# Nanobody design against a Hydrogenobaculum SpoVG family protein

The target is a SpoVG family protein from an unclassified Hydrogenobaculum.

Target sequence: MNVYIEKFYSFEVDYRNYRVLGYVDVKLENAVRLKYIKVLQNKLDNSVFLQMPTCKDSKKPFFELLDQNITEYIKQNVLKMLSENL

Starting nanobody, numbered sequentially along the chain: QVQLVESGGGVVQTGDSLMLSCTVSGHISGVSIMGWFRQTPRKQREFVAAIRRFLGMTIYGNSVKGRFTVSRDNAKNMVYLRMNSLKPEDTAVYFCAVQKSGTGRFRELSGVSYWGQGTQVTVSS

Structure prediction before any mutation:
């Protein structure tokens, strides 16, 4: 499966239980564009995780990534991009 | 608006160490990269060091790598530059700088959102 990181929007905000690092747009199989995936940091162990865009009222995600390998690929490539864009 | 105030500059001798501090204040939500540039007369600002605010990833200019260390204290909204093994060539005005809500490279000047006023560092022979 081809997964491309199209754009990372850097925006870092400190919340009580987590940090926002920014937002990422991803293209899958050159066919589907997933926009505004939130990139977060857990404050207890500093690990990075993703949150799909959510409906404001229900807080349910508009979509989900079912294959954790795709999620991990996105995380590792965002981290690589962050180290390179210094 | 983000305000940056440097301190810790001064006159030192070759081989000395010096630590610069920068207080980052104001509307800091969205600040993602913090760091240091320096400038000598008649030259453009030269990248020195940068650190990502939350992840702590660092990068250094080639001329200072191994001698300088950038760090931050997010609880105090401070960024630091520890300068060891100072040389006369390190004489410059040192500027604190940050990126807020940007996509450009910090080290390429175009990625800098806010600048401090600068603090002079002079290294005598």
């Amino acid at each position: 499966m081809n997964v491309y990181i199209e754009k990372f929007y850097s925006f870092e905000v400190d919340y009580r239980n987590y940090r926002v690092l920014g937002y990422v747009d991803v293209k899958l199989e050159n066919a589907v564009r997933l926009k505004y995936i939130k990139v977060l940091q857990n404050k207890l162990d500093n690990s990075v995780f993703l949150q799909m865009p959510t409906c404001k009222d229900s807080k349910k995600p508009f979509f989900e990534l079912l294959d954790q390998n795709i999620t991990e690929y996105i995380k590792q490539n965002v981290l690589k991009m962050l180290s390179e864009n210094l | 608006q983000v305000q940056l105030v440097e301190s810790g500059g001064g006159v030192v001798q070759t081989g000395d160490s010096l630590m610069l501090s920068c207080t980052v204040s104001g509307h800091i939500s969205g600040v993602s990269i913090m760091g240091w540039f320096r400038q000598t007369p008649r030259k453009q600002r030269e990248f020195v060091a940068a650190i990502r605010r939350f992840l702590g990833m660092t990068i250094y200019g080639n001329s200072v790598k191994g001698r300088f260390t950038v760090s931050r204290d997010n609880a105090k909204n401070m960024v630091y530059l520890r300068m060891n093994s100072l040389k006369p060539e390190d004489t410059a005005v040192y500027f604190c700088a940050v990126q807020k809500s940007g996509t450009g490279r910090f080290r390429e000047l175009s990625g800098v959102s806010y600048w401090g006023q600068g603090t002079q560092v002079t290294v005598s022979s």

All structures and binding outcomes here come from computation, not measurement.

## The CDR loops along the target's helix and strands

The first candidate, Arg52Tyr in the binder's CDR2, is predicted to bind more weakly than the starting design. Arg52 hydrogen-bonds to the backbone of the target's helical Leu82 and lies against Leu82 and Leu86. Tyrosine yields no reliable bound structure, perhaps because its rigid ring cannot reproduce arginine's reach.

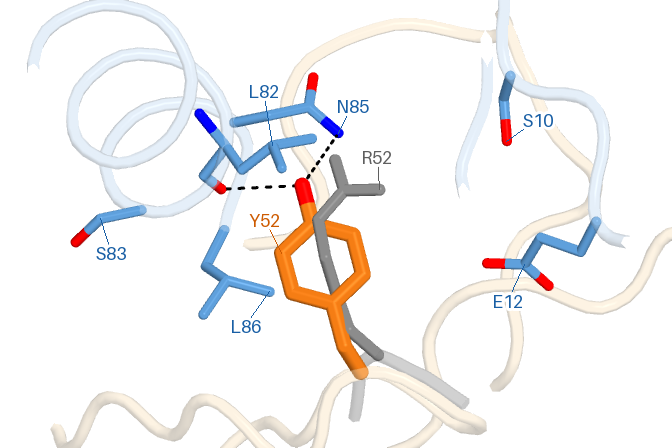
Arg52Tyr near target Glu12, Leu82 and Leu86, with the old side chain gray, the new one orange and target residues blue. Dashes in these pictures mark polar contacts in a single prediction; the text goes by what most predictions agree on, which may be fewer bonds.

Gly102Arg, in CDR3, leaves predicted binding about the same. The glycine only grazes target Ser10, and the arginine finds no lasting partner, so the starting design remains the running best.

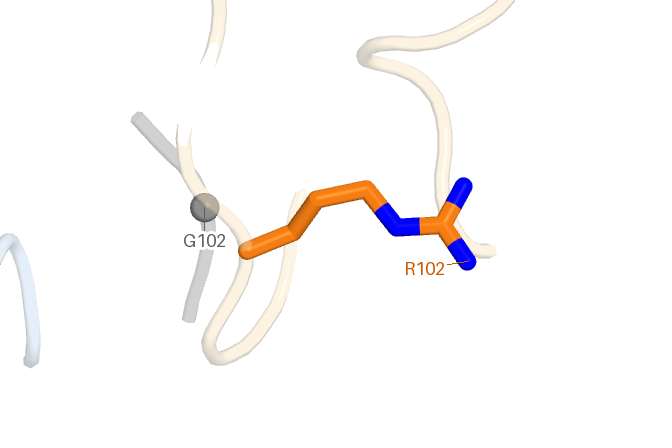
Gly102Arg, with no target residue near enough to be drawn.

With Phe54Met in CDR2, the modelled interface deteriorates sharply. Phe54 rests against Glu12, Val13, Asp14, Arg19 and Leu21 on the target's strands, and its backbone hydrogen-bonds to Glu12. Methionine gives no dependable placement, suggesting that hydrophobicity alone cannot replace a flat ring.

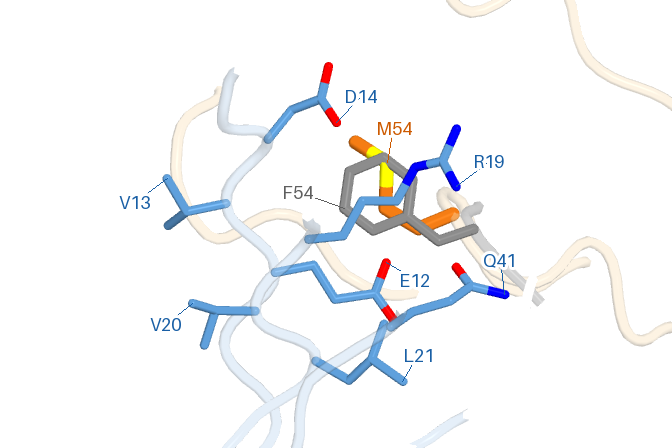
Phe54Met beside target Glu12, Val13, Asp14, Arg19 and Leu21.

Ser32Gly, in CDR1, is predicted to bind more tightly and becomes the running best. Serine hydrogen-bonds to target Ser10 and leans on Glu12, whereas glycine merely brushes Glu12. Binder Arg52 gives up its contact with Leu86 and gains a salt bridge to Glu12. Removing the serine side chain may leave room for that charge pair.

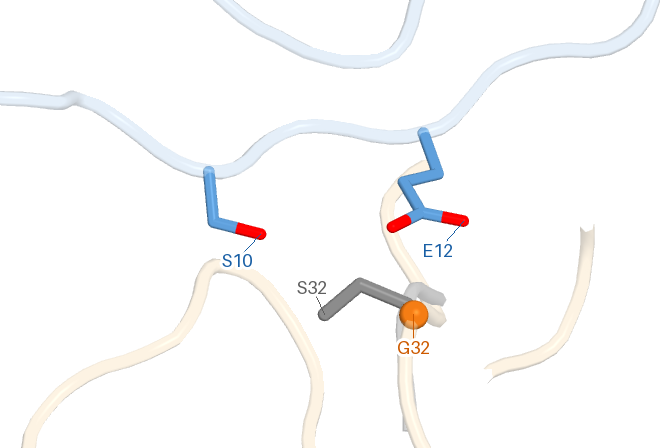
Ser32Gly next to target Ser10 and Glu12.

On this Gly32 background, Phe54Tyr is predicted to bind far worse. The ring still meets target Glu12, Arg19 and Leu21 but leaves Val13 and Asp14. Binder Arg52 loses its salt bridge, and Leu55 comes away from the helix at Leu79 and Leu82. The added hydroxyl may force the ring to sit differently and shift its neighbors.

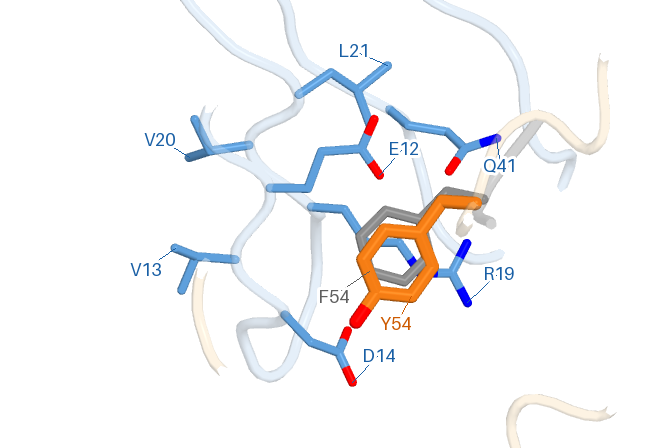
Phe54Tyr among target Glu12, Val13, Asp14, Arg19 and Leu21.

Ile33Trp, in CDR1, is expected to hurt greatly. Isoleucine makes a nonpolar contact with Leu86 at the target's C-terminus, while tryptophan leaves the complex without a trustworthy arrangement. The indole is probably too bulky for this space.

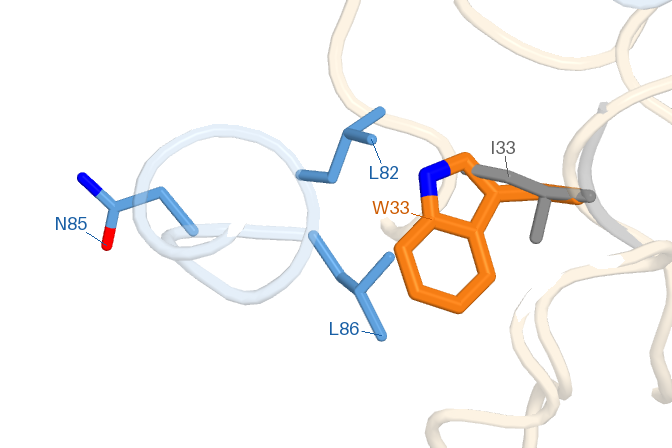
Ile33Trp near target Leu82, Asn85 and Leu86.

Arg52Tyr, now combined with Gly32, is predicted to bind much more weakly than the running best. Here arginine links the target's strand and helix, pairing with Glu12 while hydrogen-bonding to the Leu82 backbone. Tyrosine again gives no reliable structure, and the lost salt bridge may explain the steeper drop.

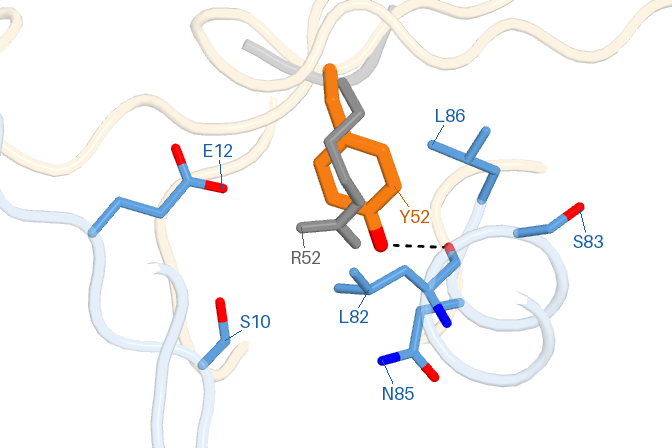
Arg52Tyr near target Ser10, Glu12, Leu82 and Leu86.

## CDR2 and the target's strand surface

The Phe54His candidate is predicted to bind worse. Histidine keeps contact with target Arg19 and Leu21 and adds a backbone hydrogen bond to Gln41, but no longer covers Glu12, Val13 or Asp14. Glu12 also loses its bonds to binder Gly30 and Arg52. A smaller, more polar ring appears to fill only part of the site.

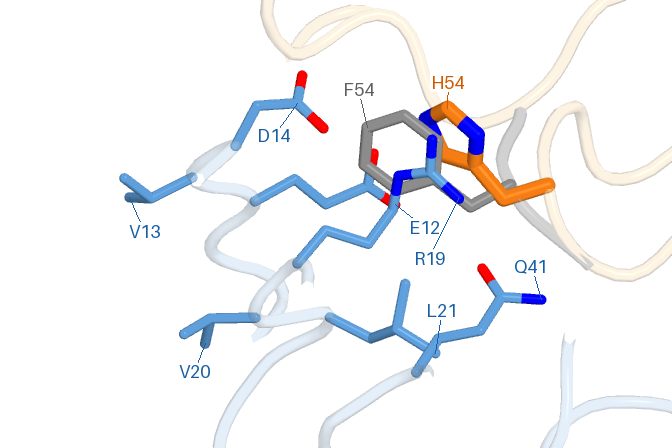
Phe54His with target Glu12, Val13, Asp14, Arg19, Leu21 and Gln41.

Next door, Leu55Gln makes the modelled interface deteriorate. Leucine nestles among target Leu21, Leu79 and Leu82, where strand meets helix. Glutamine hydrogen-bonds to Gln41 but retains only Leu82 from that cluster, and binder Phe54 slips off Leu21. The new polar bonds, here and at target Asn85, apparently do not repay the lost hydrophobic contact.

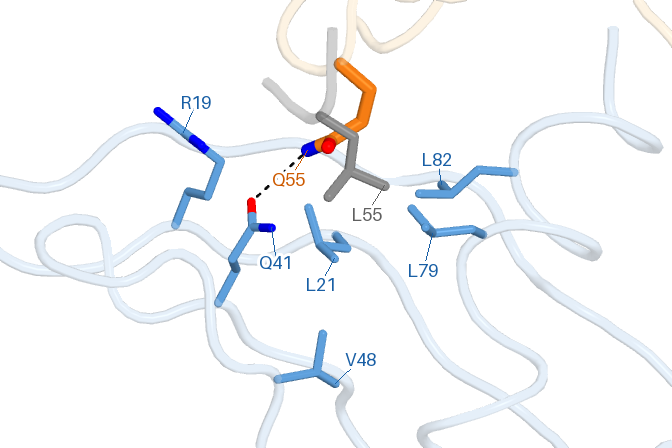
Leu55Gln beside target Leu21, Gln41, Leu79 and Leu82.

## The target's helix and C-terminal tail

Phe106Met, in CDR3, is expected to help, and it joins Gly32 in the running best. Phe106 lies against target Leu86 and forms backbone hydrogen bonds with Asn85 and Leu86, whereas methionine only skims Leu86. Binder Arg52 and Arg105 now contact Leu86, and the Phe54 backbone bonds to Gln41, although the Arg52 salt bridge disappears. The slimmer side chain may let its neighbors settle around the tail, but the contacts do not clearly explain the gain.

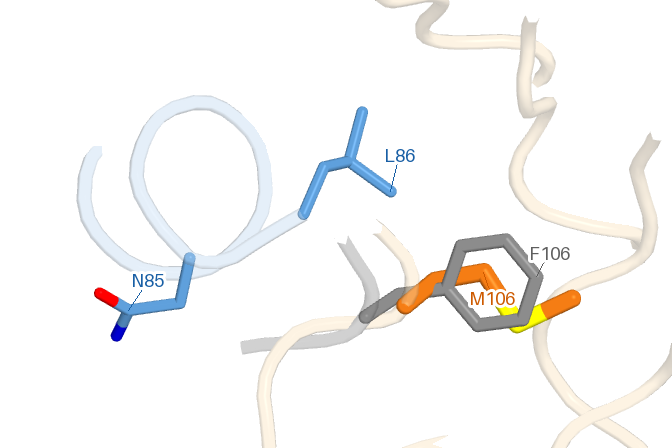
Phe106Met near target Asn85 and Leu86.

Predicted binding holds roughly level with Met57Trp in CDR2. Both side chains cover Leu79, Leu82 and Ser83 on the target's helix, which suggests room for a larger hydrophobic group. Binder Arg52 regains its salt bridge, but it and Arg105 leave Leu86. The running best keeps methionine.

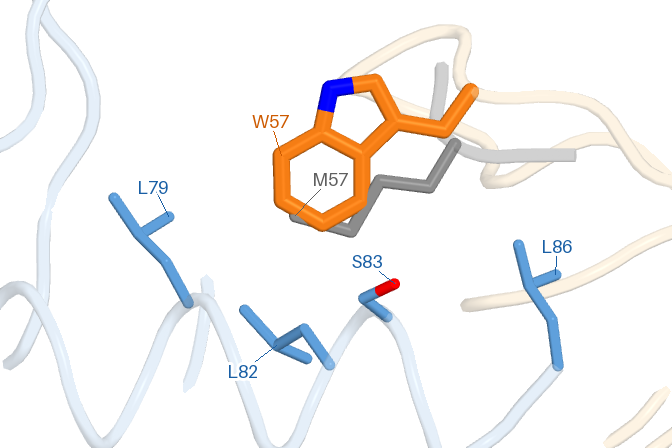
Met57Trp against target Leu79, Leu82, Ser83 and Leu86.

## Across the target's strands and helix

Phe54Arg is predicted to bind far more weakly. The ring's broad contact with the target's strands gives way to a complex that cannot be modelled convincingly. Although Glu12 and Asp14 are acidic, a flexible, charged side chain seems poorly suited to a site that also includes Val13, Leu21 and the positive Arg19.

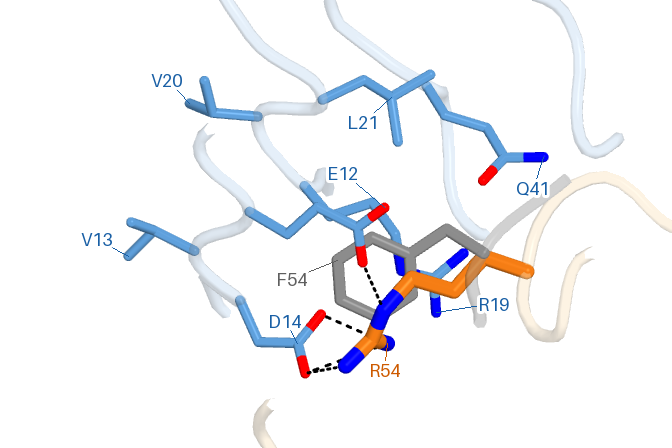
Phe54Arg near target Glu12, Val13, Asp14, Arg19 and Leu21.

For Gly102Tyr, the modelled interface deteriorates. Glycine's glancing contact with target Ser10 becomes a backbone-to-backbone hydrogen bond, and binder Arg105 picks up Asn85. These added contacts do not explain the decline. Since arginine was tolerated here, losing glycine is unlikely to be the whole reason.

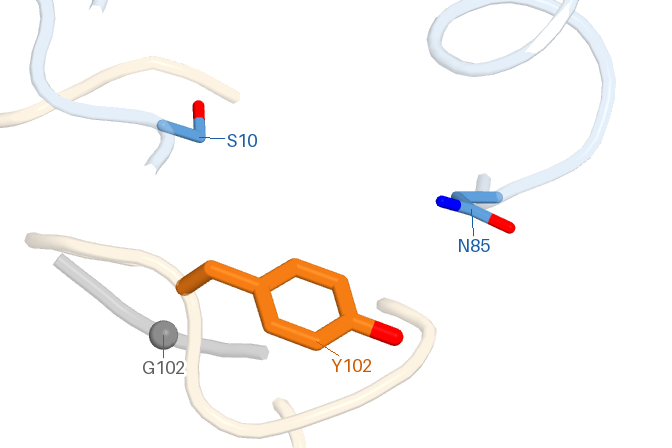
Gly102Tyr with target Ser10 and Asn85.

Met57Arg is expected to hurt badly. Arginine abandons methionine's contacts with target Leu79 and Leu82 and only brushes Ser83 and Leu86, while binder Leu55 loses Leu21. Arg52 and Arg53 gain polar bonds at Glu12, evidently without making up the difference. Given that tryptophan was tolerated, charge is a likelier problem than size.

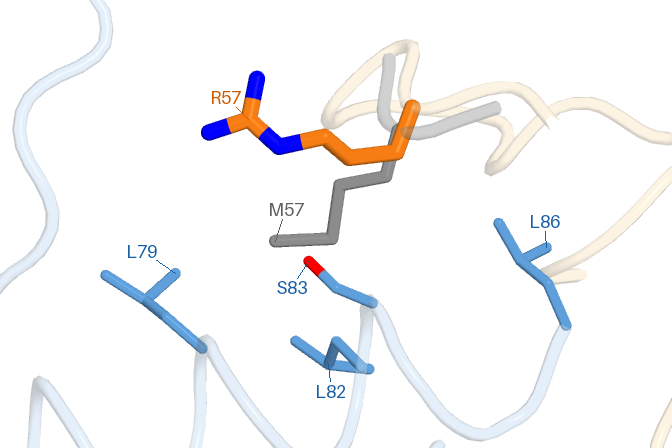
Met57Arg beside target Leu79, Leu82, Ser83 and Leu86.

The Phe54Leu candidate is predicted to bind much worse. Leucine keeps target Glu12, Val13 and Asp14 but loses Arg19 and Leu21, the reverse of histidine. The backbone bond between binder Gly30 and Glu12 also goes, as does Leu55's contact with Leu79. Of the residues tried, only phenylalanine spans the whole patch.

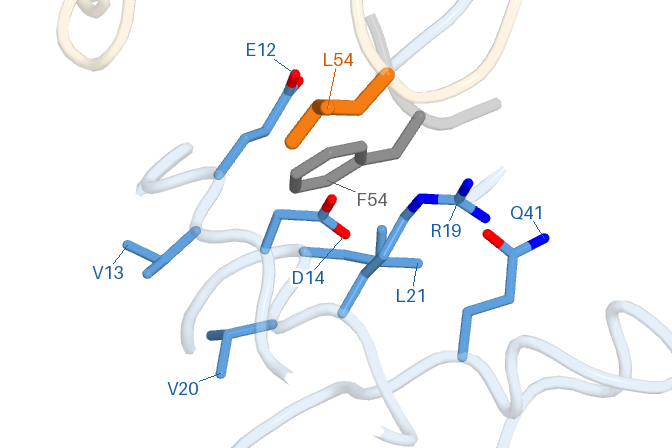
Phe54Leu among target Glu12, Val13, Asp14, Arg19 and Leu21.

With Ser29Asp in CDR1, the modelled interface improves, and the change is carried forward. Serine sits at the fringe of target Glu12 and Val13, while aspartate makes firmer contact with Val13. No new salt bridge or hydrogen bond appears, so closer fit may contribute, but any role for the charge is unclear.

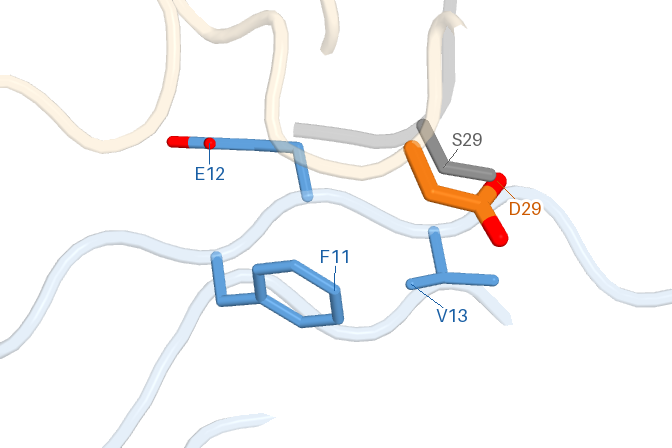
Ser29Asp next to target Phe11, Glu12 and Val13.

## The overall best design

The best design combines Ser32Gly, Phe106Met and Ser29Asp. It is predicted to bind far more tightly than the start, and its interface is modelled with confidence.

Final sequence: QVQLVESGGGVVQTGDSLMLSCTVSGHIDGVGIMGWFRQTPRKQREFVAAIRRFLGMTIYGNSVKGRFTVSRDNAKNMVYLRMNSLKPEDTAVYFCAVQKSGTGRMRELSGVSYWGQGTQVTVSS

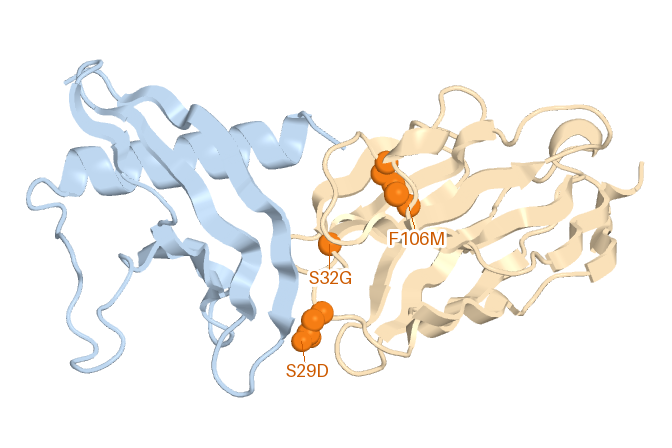
The final complex, with the target pale blue, the binder pale orange and the side chains that differ from the start as orange spheres.

## What this target wants from a binder

The predictions favor an interface carried by CDR2. Binder position 54 wants phenylalanine, spanning the target's strands from Glu12 to Leu21. Position 55 favors leucine against the target's Leu21, Leu79 and Leu82, and position 57 a hydrophobic side chain, methionine or tryptophan, on the helix. Arginine suits position 52, where it bonds to the Leu82 backbone. Its salt bridge to Glu12 comes and goes, and is absent from the best design.

Around this core, the favored design bonds its Gly30 backbone to target Glu12 and surrounds the terminal Leu86 with Ile33, Arg52, Ile59 and Arg105. The predicted gains come from the edges: aspartate at 29, glycine at 32 and methionine at 106.

The predictions argue against replacing Phe54, even with tyrosine, and against glutamine at 55, arginine at 57, tryptophan at 33 and tyrosine at 52 or 102. Above all, they disfavor trading hydrophobic coverage of the target's leucines for extra polar bonds.